The target was a bacterial DUF4258 domain-containing protein, possibly just one domain of a longer chain. The nanobody designed against it sat on a largely acidic site formed by a helix, the loop following it, a neighboring strand hairpin and the N-terminus.

Target sequence: MTRIIYTVHAKERMAVRGITDQMVHEALEVPDERGIGYGSRTLAYRRFAQGRIKVVYVEEKEQIVVITVMWED

Starting nanobody: QVQLVESGGGLVQAGGSLRLSCAASGYISSITTMGWYRQAPGKERELVAGILFLLEGIYYADSVKGRFTISRDNAKNTVYLQMNSLKPEDTAVYYCAAARIFPGYKTYWGQGTQVTVSS

Predicted structure:
């Protein structure tokens, strides 16, 4: 059972930007770098051949909610 | 608390094979990833292979695809790295790693095992 939930916004950004579920999971599970965002948000980064992605997420009581994803550099 | 115990490193000639083992113990129910990193002298630690439990996926670095195979024995909470067709460039300290992403991200590391590939 997957404990990672994507918002509609995050899925739309993934589709438009060519970011796959595998890439997001790699950033979440084996990040190159992590950071703290505004509010309750957490940042996870991972470099791929196409560039570095940034995953913005929050932790809820029983799940991780991915708010958005983007290419960054 | 999670403990990782590695074994299987050593010296081998180019073209040879080694099999690394990593046994996990402790509070492992929250672990979502297990895998292997390596670090050569003067280089940054790099992810070599990983099992991503949440997606049920497997990752390999491009430099080892087709030569290395990661596998898991769930009954023993052990992951293996079968390293075939070894090259001098594979020489490094290999670290077993485990991670949880909820609640709060945390990584656990083994002590490292030296792999040396001579030509």
């Amino acid at each position: 059972m997957t404990r990672i939930i994507y918002t509609v916004h995050a899925k739309e950004r993934m589709a438009v930007r060519g970011i796959t579920d595998q890439m997001v999971h790699e950033a979440l599970e084996v990040p190159d770098e992590r950071g703290i965002g505004y509010g309750s948000r957490t940042l996870a980064y991972r470099r791929f051949a196409q560039g570095r992605i940034k995953v913005v997420y929050v932790e809820e009581k029983e799940q991780i909610v991915v708010i958005t994803v983007m290419w960054e550099d | 608390q999670v403990q990782l115990v590695e074994s299987g490193g050593g010296l081998v000639q180019a073209g040879g094979s080694l099999r690394l083992s990593c046994a996990a113990s402790g509070y492992i129910s929250s672990i979502t990833t297990m895998g292997w990193y390596r670090q050569a002298p003067g280089k940054e630690r790099e992810l070599v292979a990983g099992i991503l439990f949440l997606l049920e996926g497997i990752y390999y670095a491009d430099s080892v695809k087709g030569r290395f195979t990661i596998s898991r024995d769930n009954a023993k909470n052990t992951v293996y790295l079968q390293m075939n067709s070894l090259k001098p460039e594979d020489t490094a300290v290999y670290y077993c790693a485990a991670a949880r992403i909820f609640p709060g991200y945390k990584t656990y590391w083994g002590q490292g095992t030296q792999v040396t590939v001579s030509s």

Residues are numbered sequentially along each chain, not by an antibody scheme. All structures and binding outcomes here were predicted, with no experimental measurements behind them.

At the start, the nanobody's CDR1 and CDR2 faced the target helix around Glu26 and Glu29, while CDR3 reached across to the target's Ile4, Glu59 and Ile64. Each design was compared with its parent sequence, the best one up to that point. Throughout, mutated residues belong to the nanobody, and the residues they contact belong to the target.

The first design changed Thr32 to Val and Phe102 to Tyr. Thr32 had only grazed Glu29, whereas Phe102 lay against Glu59, Glu62 and Ile64. The calculation disfavored the pair and gave no reliable pose. A hydroxyl was removed at one position and added at the other, and either could have been responsible.

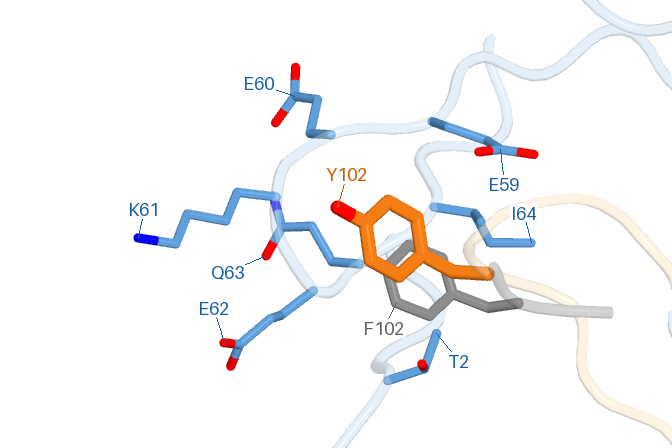
Phe102 to Tyr near target Glu59, Glu62 and Ile64, with the old side chain gray, the new one orange and target residues blue. Here and below, any dashes link polar atoms that lie close in one sampled model; the text counts only contacts that most of the models share.

Next came Thr33 to Val with Leu52 to Pro. The threonine had hydrogen-bonded to Glu29, and the leucine rested on Glu26 and Glu29. This design ranked lower and could not be docked with confidence. Proline may have distorted the base of CDR2, although its effect was not separated from that of the valine.

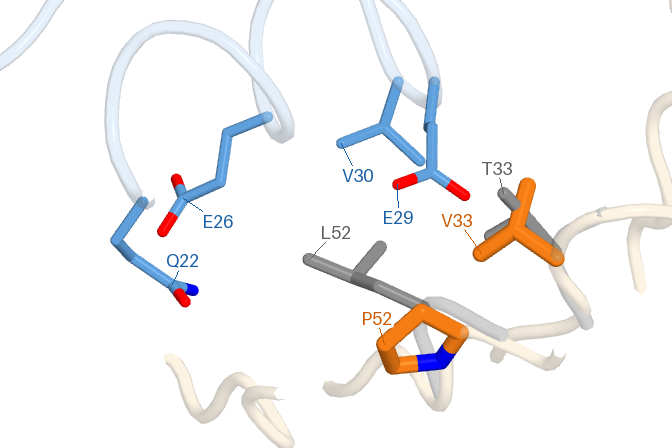
Leu52 to Pro and Thr33 to Val, overlaid on the parent's pose near target Glu26, Glu29 and Val30.

Gly104 to Arg altered a CDR3 residue whose backbone hydrogen-bonded to Glu59. Predicted affinity was lower, and the pose became uncertain. An arginine beside a glutamate looks attractive, but the loop may need glycine's small size or backbone freedom to make that hydrogen bond.

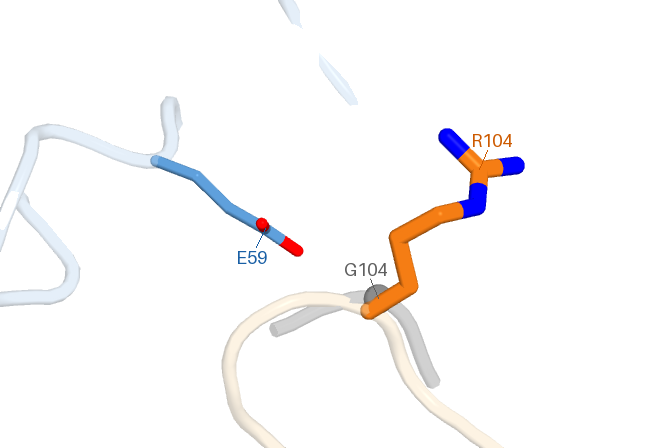
Gly104 to Arg, overlaid on the parent's pose beside target Glu59.

Thr33 to His and Gly104 to His then replaced the hydrogen-bonding partners of Glu29 and Glu59, respectively. The design was predicted to bind more weakly, again without a dependable pose. That fitted a preference for glycine at 104, though the ring at 33 could also have interfered.

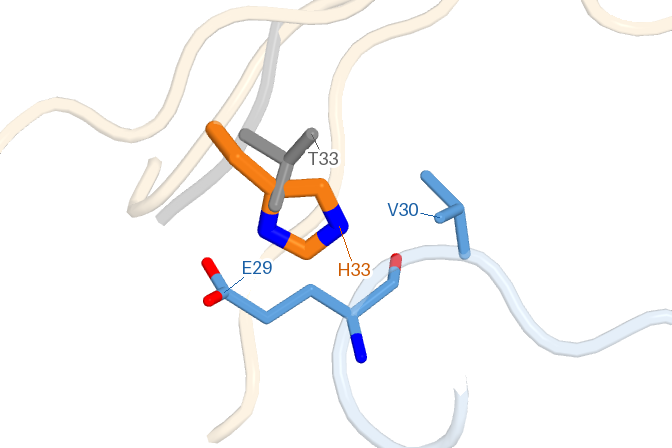
Thr33 to His, overlaid on the parent's pose near target Glu29 and Val30.

In CDR2, Gly57 to Lys was combined with Tyr59 to Leu. The glycine had no persistent contact, and the tyrosine leaned on Glu26. The modelled interaction got much stronger, and this became the parent sequence. Leu59 stayed against Glu26, Lys57 just brushed Gln22, and Leu52 picked up Val30, while Leu54 left Ile4 and Tyr105 lost its hydrogen bond to the Glu29 backbone. These shifts hardly explained so large a gain. Positive charge near an acidic helix may have helped, as may a smaller residue at 59.

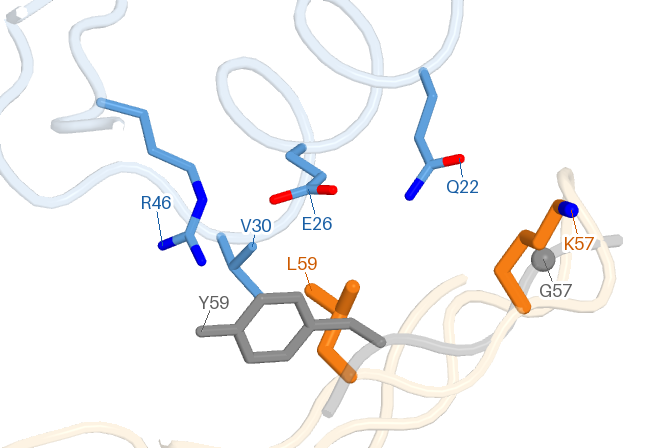
Tyr59 to Leu and Gly57 to Lys near target Gln22, Glu26 and Val30.

Ile101 to Leu reshaped a side chain nestled among Thr2, Ile4, Glu29 and Ile64. Predicted affinity was essentially unchanged, so the parent was kept. The leucine touched Leu28 and Ile64, and Tyr105 recovered its hydrogen bond to the Glu29 backbone. The patch apparently accepted either isomer, trading one set of hydrophobic contacts for another.

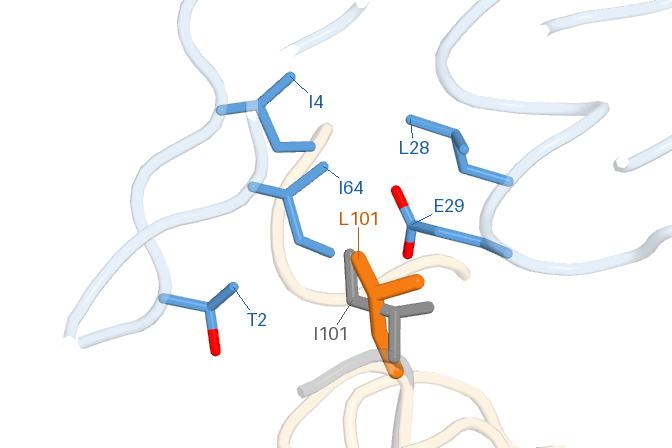
Ile101 to Leu among target Thr2, Ile4, Leu28, Glu29 and Ile64.

The following design carried Phe53 to Ile and Leu54 to Trp. Phe53 had been at the fringe of Glu29, and Leu54 lay on His25. It was disfavored by the calculation. The tryptophan spread over Thr2, Ile4, Glu29 and Ile64, and the backbone of residues 53 to 55 hydrogen-bonded to Glu29. However, Ile101 let go of Thr2 and Ile4, and Thr32 lost a hydrogen bond it made to Glu29 in the parent. The large ring probably competed for surface that CDR3 already covered.

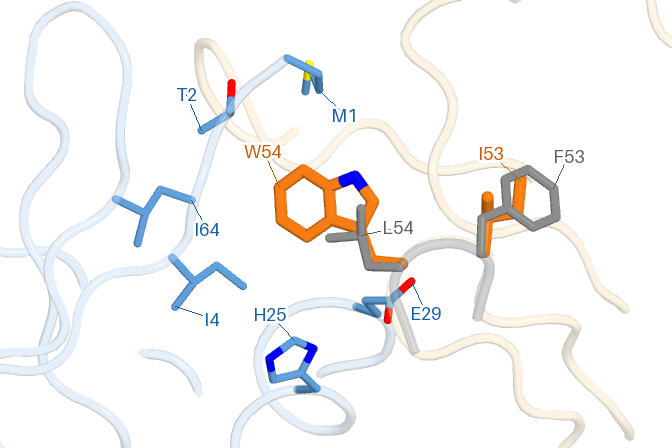
Leu54 to Trp and Phe53 to Ile near target Thr2, Ile4, His25, Glu29 and Ile64.

Leu52 to Phe and Leu59 to Ile changed two residues on Glu26, the former also touching Glu29 and Val30. The design ranked level with the parent and was not carried forward. Phe52 kept those contacts and added His25, while Ile59 remained on Glu26. This face of the helix seemed to tolerate different hydrophobic shapes without rewarding extra bulk.

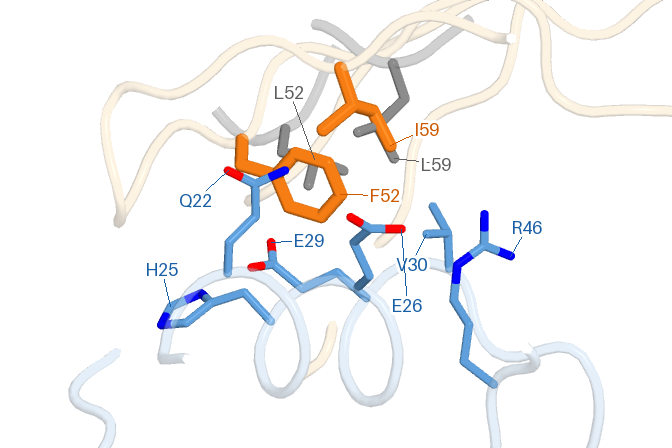
Leu52 to Phe and Leu59 to Ile against target His25, Glu26, Glu29 and Val30.

Phe102 to His and Tyr105 to Lys were tried together. Phe102 had covered Glu59, Glu62, Gln63 and Ile64 on the hairpin, and Tyr105 had covered Pro31 and Arg34. Predicted affinity was far lower, and no convincing pose emerged. Histidine is a more polar substitute for the phenyl ring, and lysine would bring positive charge toward Arg34, so both plausibly hurt.

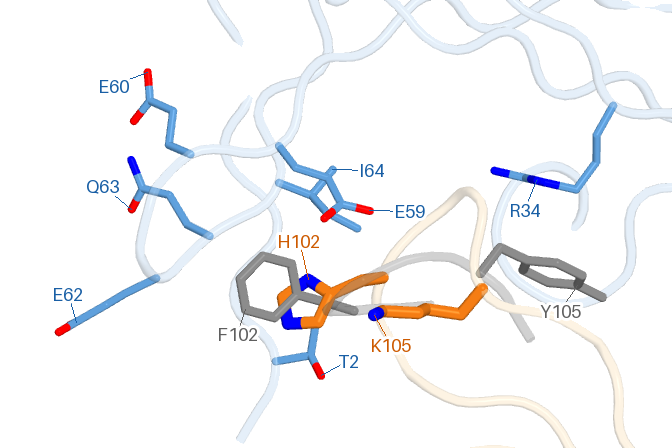
Phe102 to His and Tyr105 to Lys, overlaid on the parent's pose near target Arg34, Glu59, Glu62 and Ile64.

Another design paired Thr33 to His with Leu52 to Ala, replacing the threonine bonded to Glu29 and the leucine spanning Glu26, Glu29 and Val30. The modelled interaction got much weaker. His33 reached Val30, but Ala52 scarcely met Glu29. Thr32 also lost its hydrogen bond, and Ile101 withdrew from Ile4 and Glu29. The alanine probably left a gap over the helix that the histidine could not make up for.

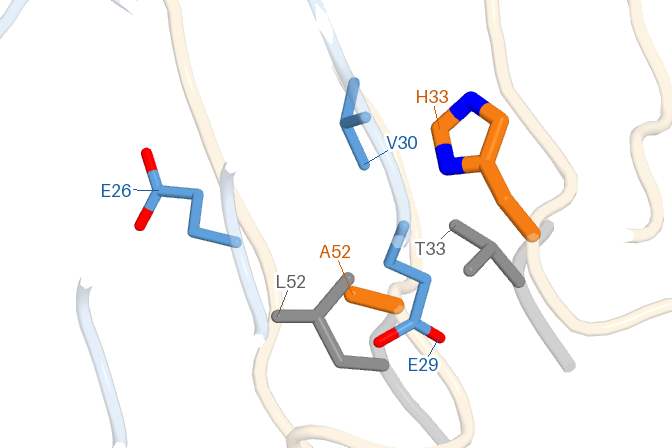
Leu52 to Ala and Thr33 to His near target Glu26, Glu29 and Val30.

Ile101 to Leu returned alongside Tyr105 to Arg, changing the residues on the patch around Ile64 and on Pro31 and Arg34. The combination ranked lower. Leu101 contacted Thr2, Leu28, Glu29 and Ile64. Arg105 hydrogen-bonded to the backbone of Leu28 and Glu29 but sat close to Arg34. In CDR2, Lys57 formed a salt bridge with Glu26, while Leu55 and Leu59 lost contacts with the helix. Since Leu101 alone had been neutral, the arginine was the likelier cause, perhaps through charge repulsion.

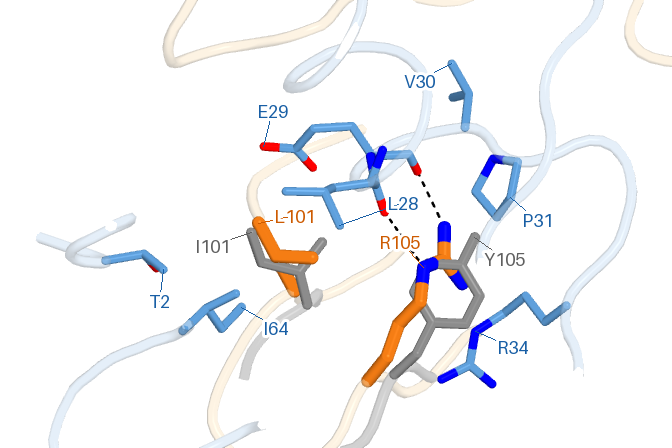
Ile101 to Leu and Tyr105 to Arg near target Leu28, Glu29, Pro31, Arg34 and Ile64.

Thr33 to Val was then made alone, removing the hydroxyl from a residue that hydrogen-bonded to Glu29. This design was predicted to bind more tightly and became the parent sequence. Val33 packed against Glu29, although Leu52 slipped off Glu26 and Val30. With Thr32 available as a polar partner for the glutamate, a small nonpolar residue may have suited position 33 better. The result also pointed toward the proline as the problem in the second design, though the parent had changed since.

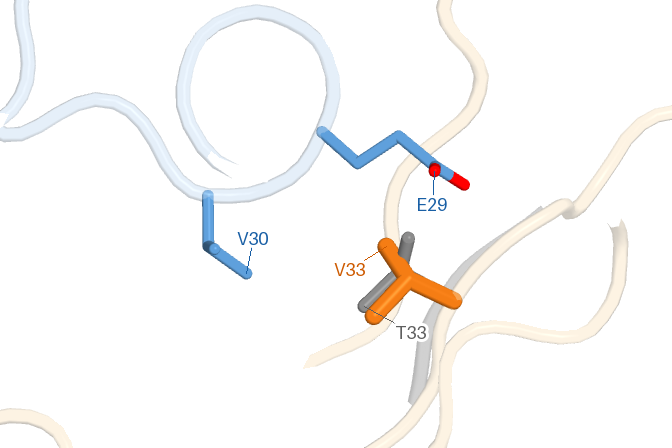
Thr33 to Val beside target Glu29 and Val30.

Ala99 to Ile was next combined with Ile101 to Leu. The alanine had barely reached Glu29, and the isoleucine still lay among Thr2, Ile4, Glu29 and Ile64. The calculation favored this design, and both mutations were carried forward. Ile99 only skimmed Glu29 and Val30, while Leu101 settled on Thr2, Leu28 and Ile64. Lys57 made a salt bridge with Glu26, Phe102 gained Thr2, Leu52 moved from Glu29 to Glu26, and framework Leu47 left Val30. The earlier neutral result for Leu101 hinted that Ile99 mattered, perhaps by reseating the loops, but it was never tested alone.

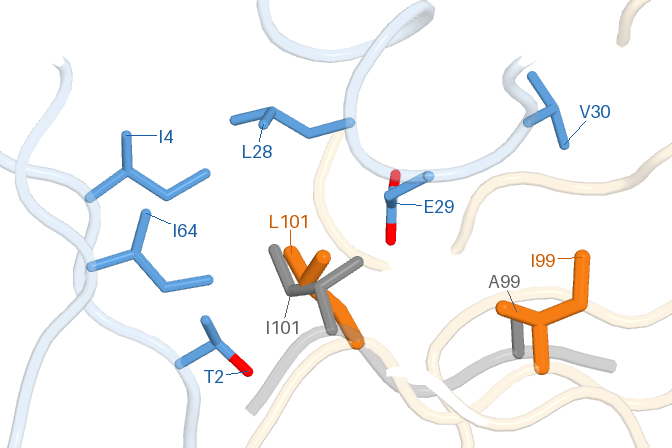
Ile101 to Leu and Ala99 to Ile near target Thr2, Leu28, Glu29, Val30 and Ile64.

Leu54 to Met and Leu101 to Gln replaced the leucines on His25 and on Thr2, Leu28 and Ile64, respectively. The design ranked far lower. Met54 made only glancing contacts, Gln101 kept Leu28 and Ile64 but not Thr2, and Leu52 lost Glu26. Placing an amide against hydrophobic side chains was probably costly, and looser packing at 54 may have added to the loss.

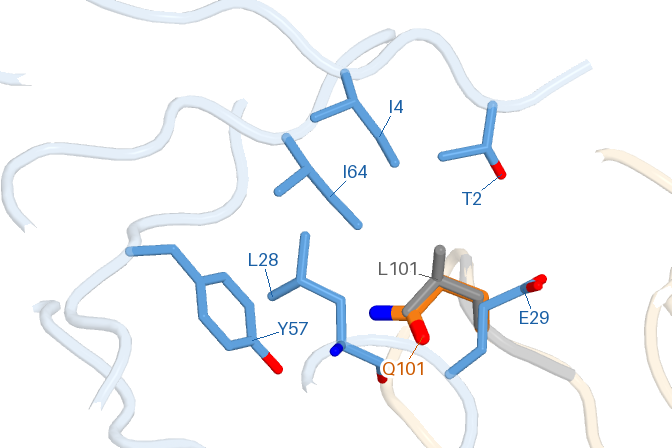
Leu101 to Gln near target Thr2, Ile4, Leu28 and Ile64.

Lys57 to Gly and Leu101 to Ile restored starting residues in place of the lysine paired with Glu26 and the leucine on Thr2, Leu28 and Ile64. Predicted affinity was lower. Gly57 made no lasting contact, and Ile101 exchanged Leu28 for Glu29. Leu52 and Leu54 also shifted toward Glu29, and Tyr105 lost its backbone partner there. Because the two isomers at 101 had earlier ranked alike, the missing salt bridge was the more likely explanation.

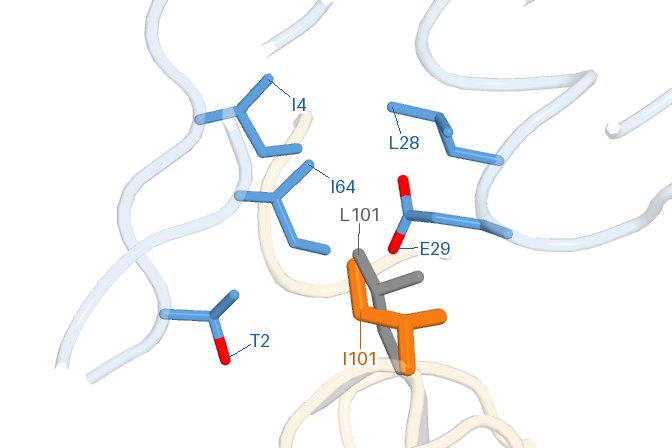
Leu101 to Ile among target Thr2, Leu28, Glu29 and Ile64.

Val33 to Thr and Ile99 to Lys changed two neighbors of Glu29 and Val30, the valine in close contact and the isoleucine only marginally so. The calculation strongly disfavored the result. Thr33 hardly touched Glu29, and Lys99 found no steady partner. Thr32 traded its hydrogen bond for packing contacts and the Lys57 salt bridge disappeared, though Tyr27 gained a hydrogen bond to the Lys61 backbone. The loss agreed with the earlier preference for valine at 33, and an unpaired lysine may have unsettled the interface further.

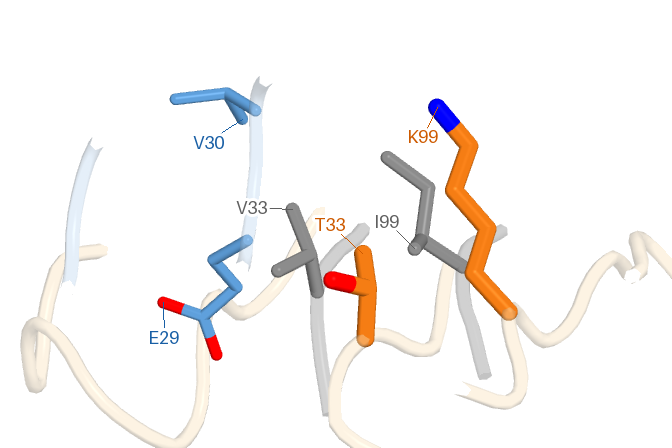
Val33 to Thr and Ile99 to Lys near target Glu29 and Val30.

Ser30 to Asp altered a CDR1 residue with no consistent target contact. The modelled interaction stayed about the same, and the parent was retained. The aspartate made no stable contact either, so this position probably lay outside the working interface.

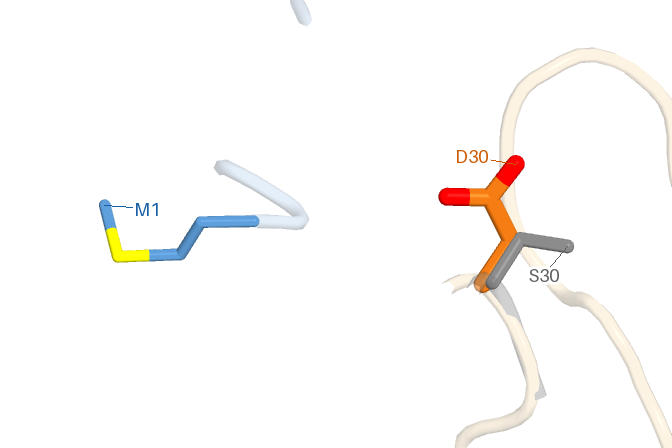
Ser30 to Asp near target Met1.

The best design overall therefore carried Thr33 to Val, Gly57 to Lys, Tyr59 to Leu, Ala99 to Ile and Ile101 to Leu. It ranked far higher than the starting nanobody, and its interface was predicted with confidence.

Final nanobody: QVQLVESGGGLVQAGGSLRLSCAASGYISSITVMGWYRQAPGKERELVAGILFLLEKILYADSVKGRFTISRDNAKNTVYLQMNSLKPEDTAVYYCAAIRLFPGYKTYWGQGTQVTVSS

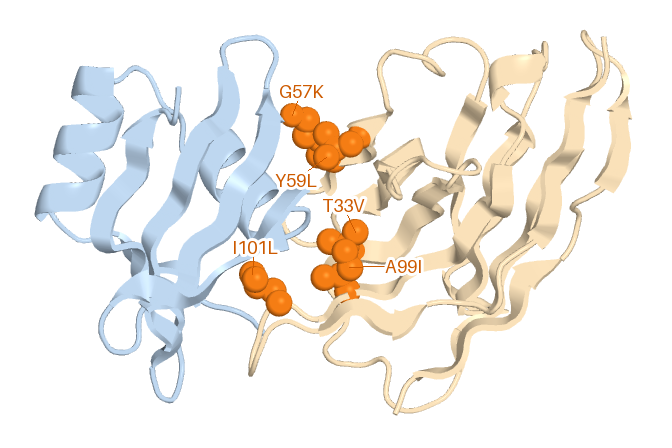
The final complex, with the target pale blue, the nanobody pale orange and side chains that differ from the start shown as orange spheres.

Along the target helix, the predictions favored nonpolar cover with well-placed polar partners. That meant Val33 against Glu29 and Val30, Thr32 hydrogen-bonded to Glu29, Lys57 paired with Glu26, and hydrophobic residues at 52, 54, 55 and 59 over His25 and Glu26. In CDR3, they favored leucine or isoleucine at 101 for the patch around Ile64, phenylalanine at 102 on the hairpin, glycine at 104 for the backbone bond to Glu59, and tyrosine at 105 over Pro31 and Arg34. Isoleucine at 99 belonged to the best combination despite touching the target only lightly.

The predictions argued against proline or alanine at 52, histidine at 33, tryptophan at 54, polar residues at 99, 101 or 102, a large side chain at 104, and positive charge facing Arg34. Most of these were tested only in pairs, so the individual assignments remain inferences. Acidic as the site was, added positive charge was favored only at 57, within reach of Glu26.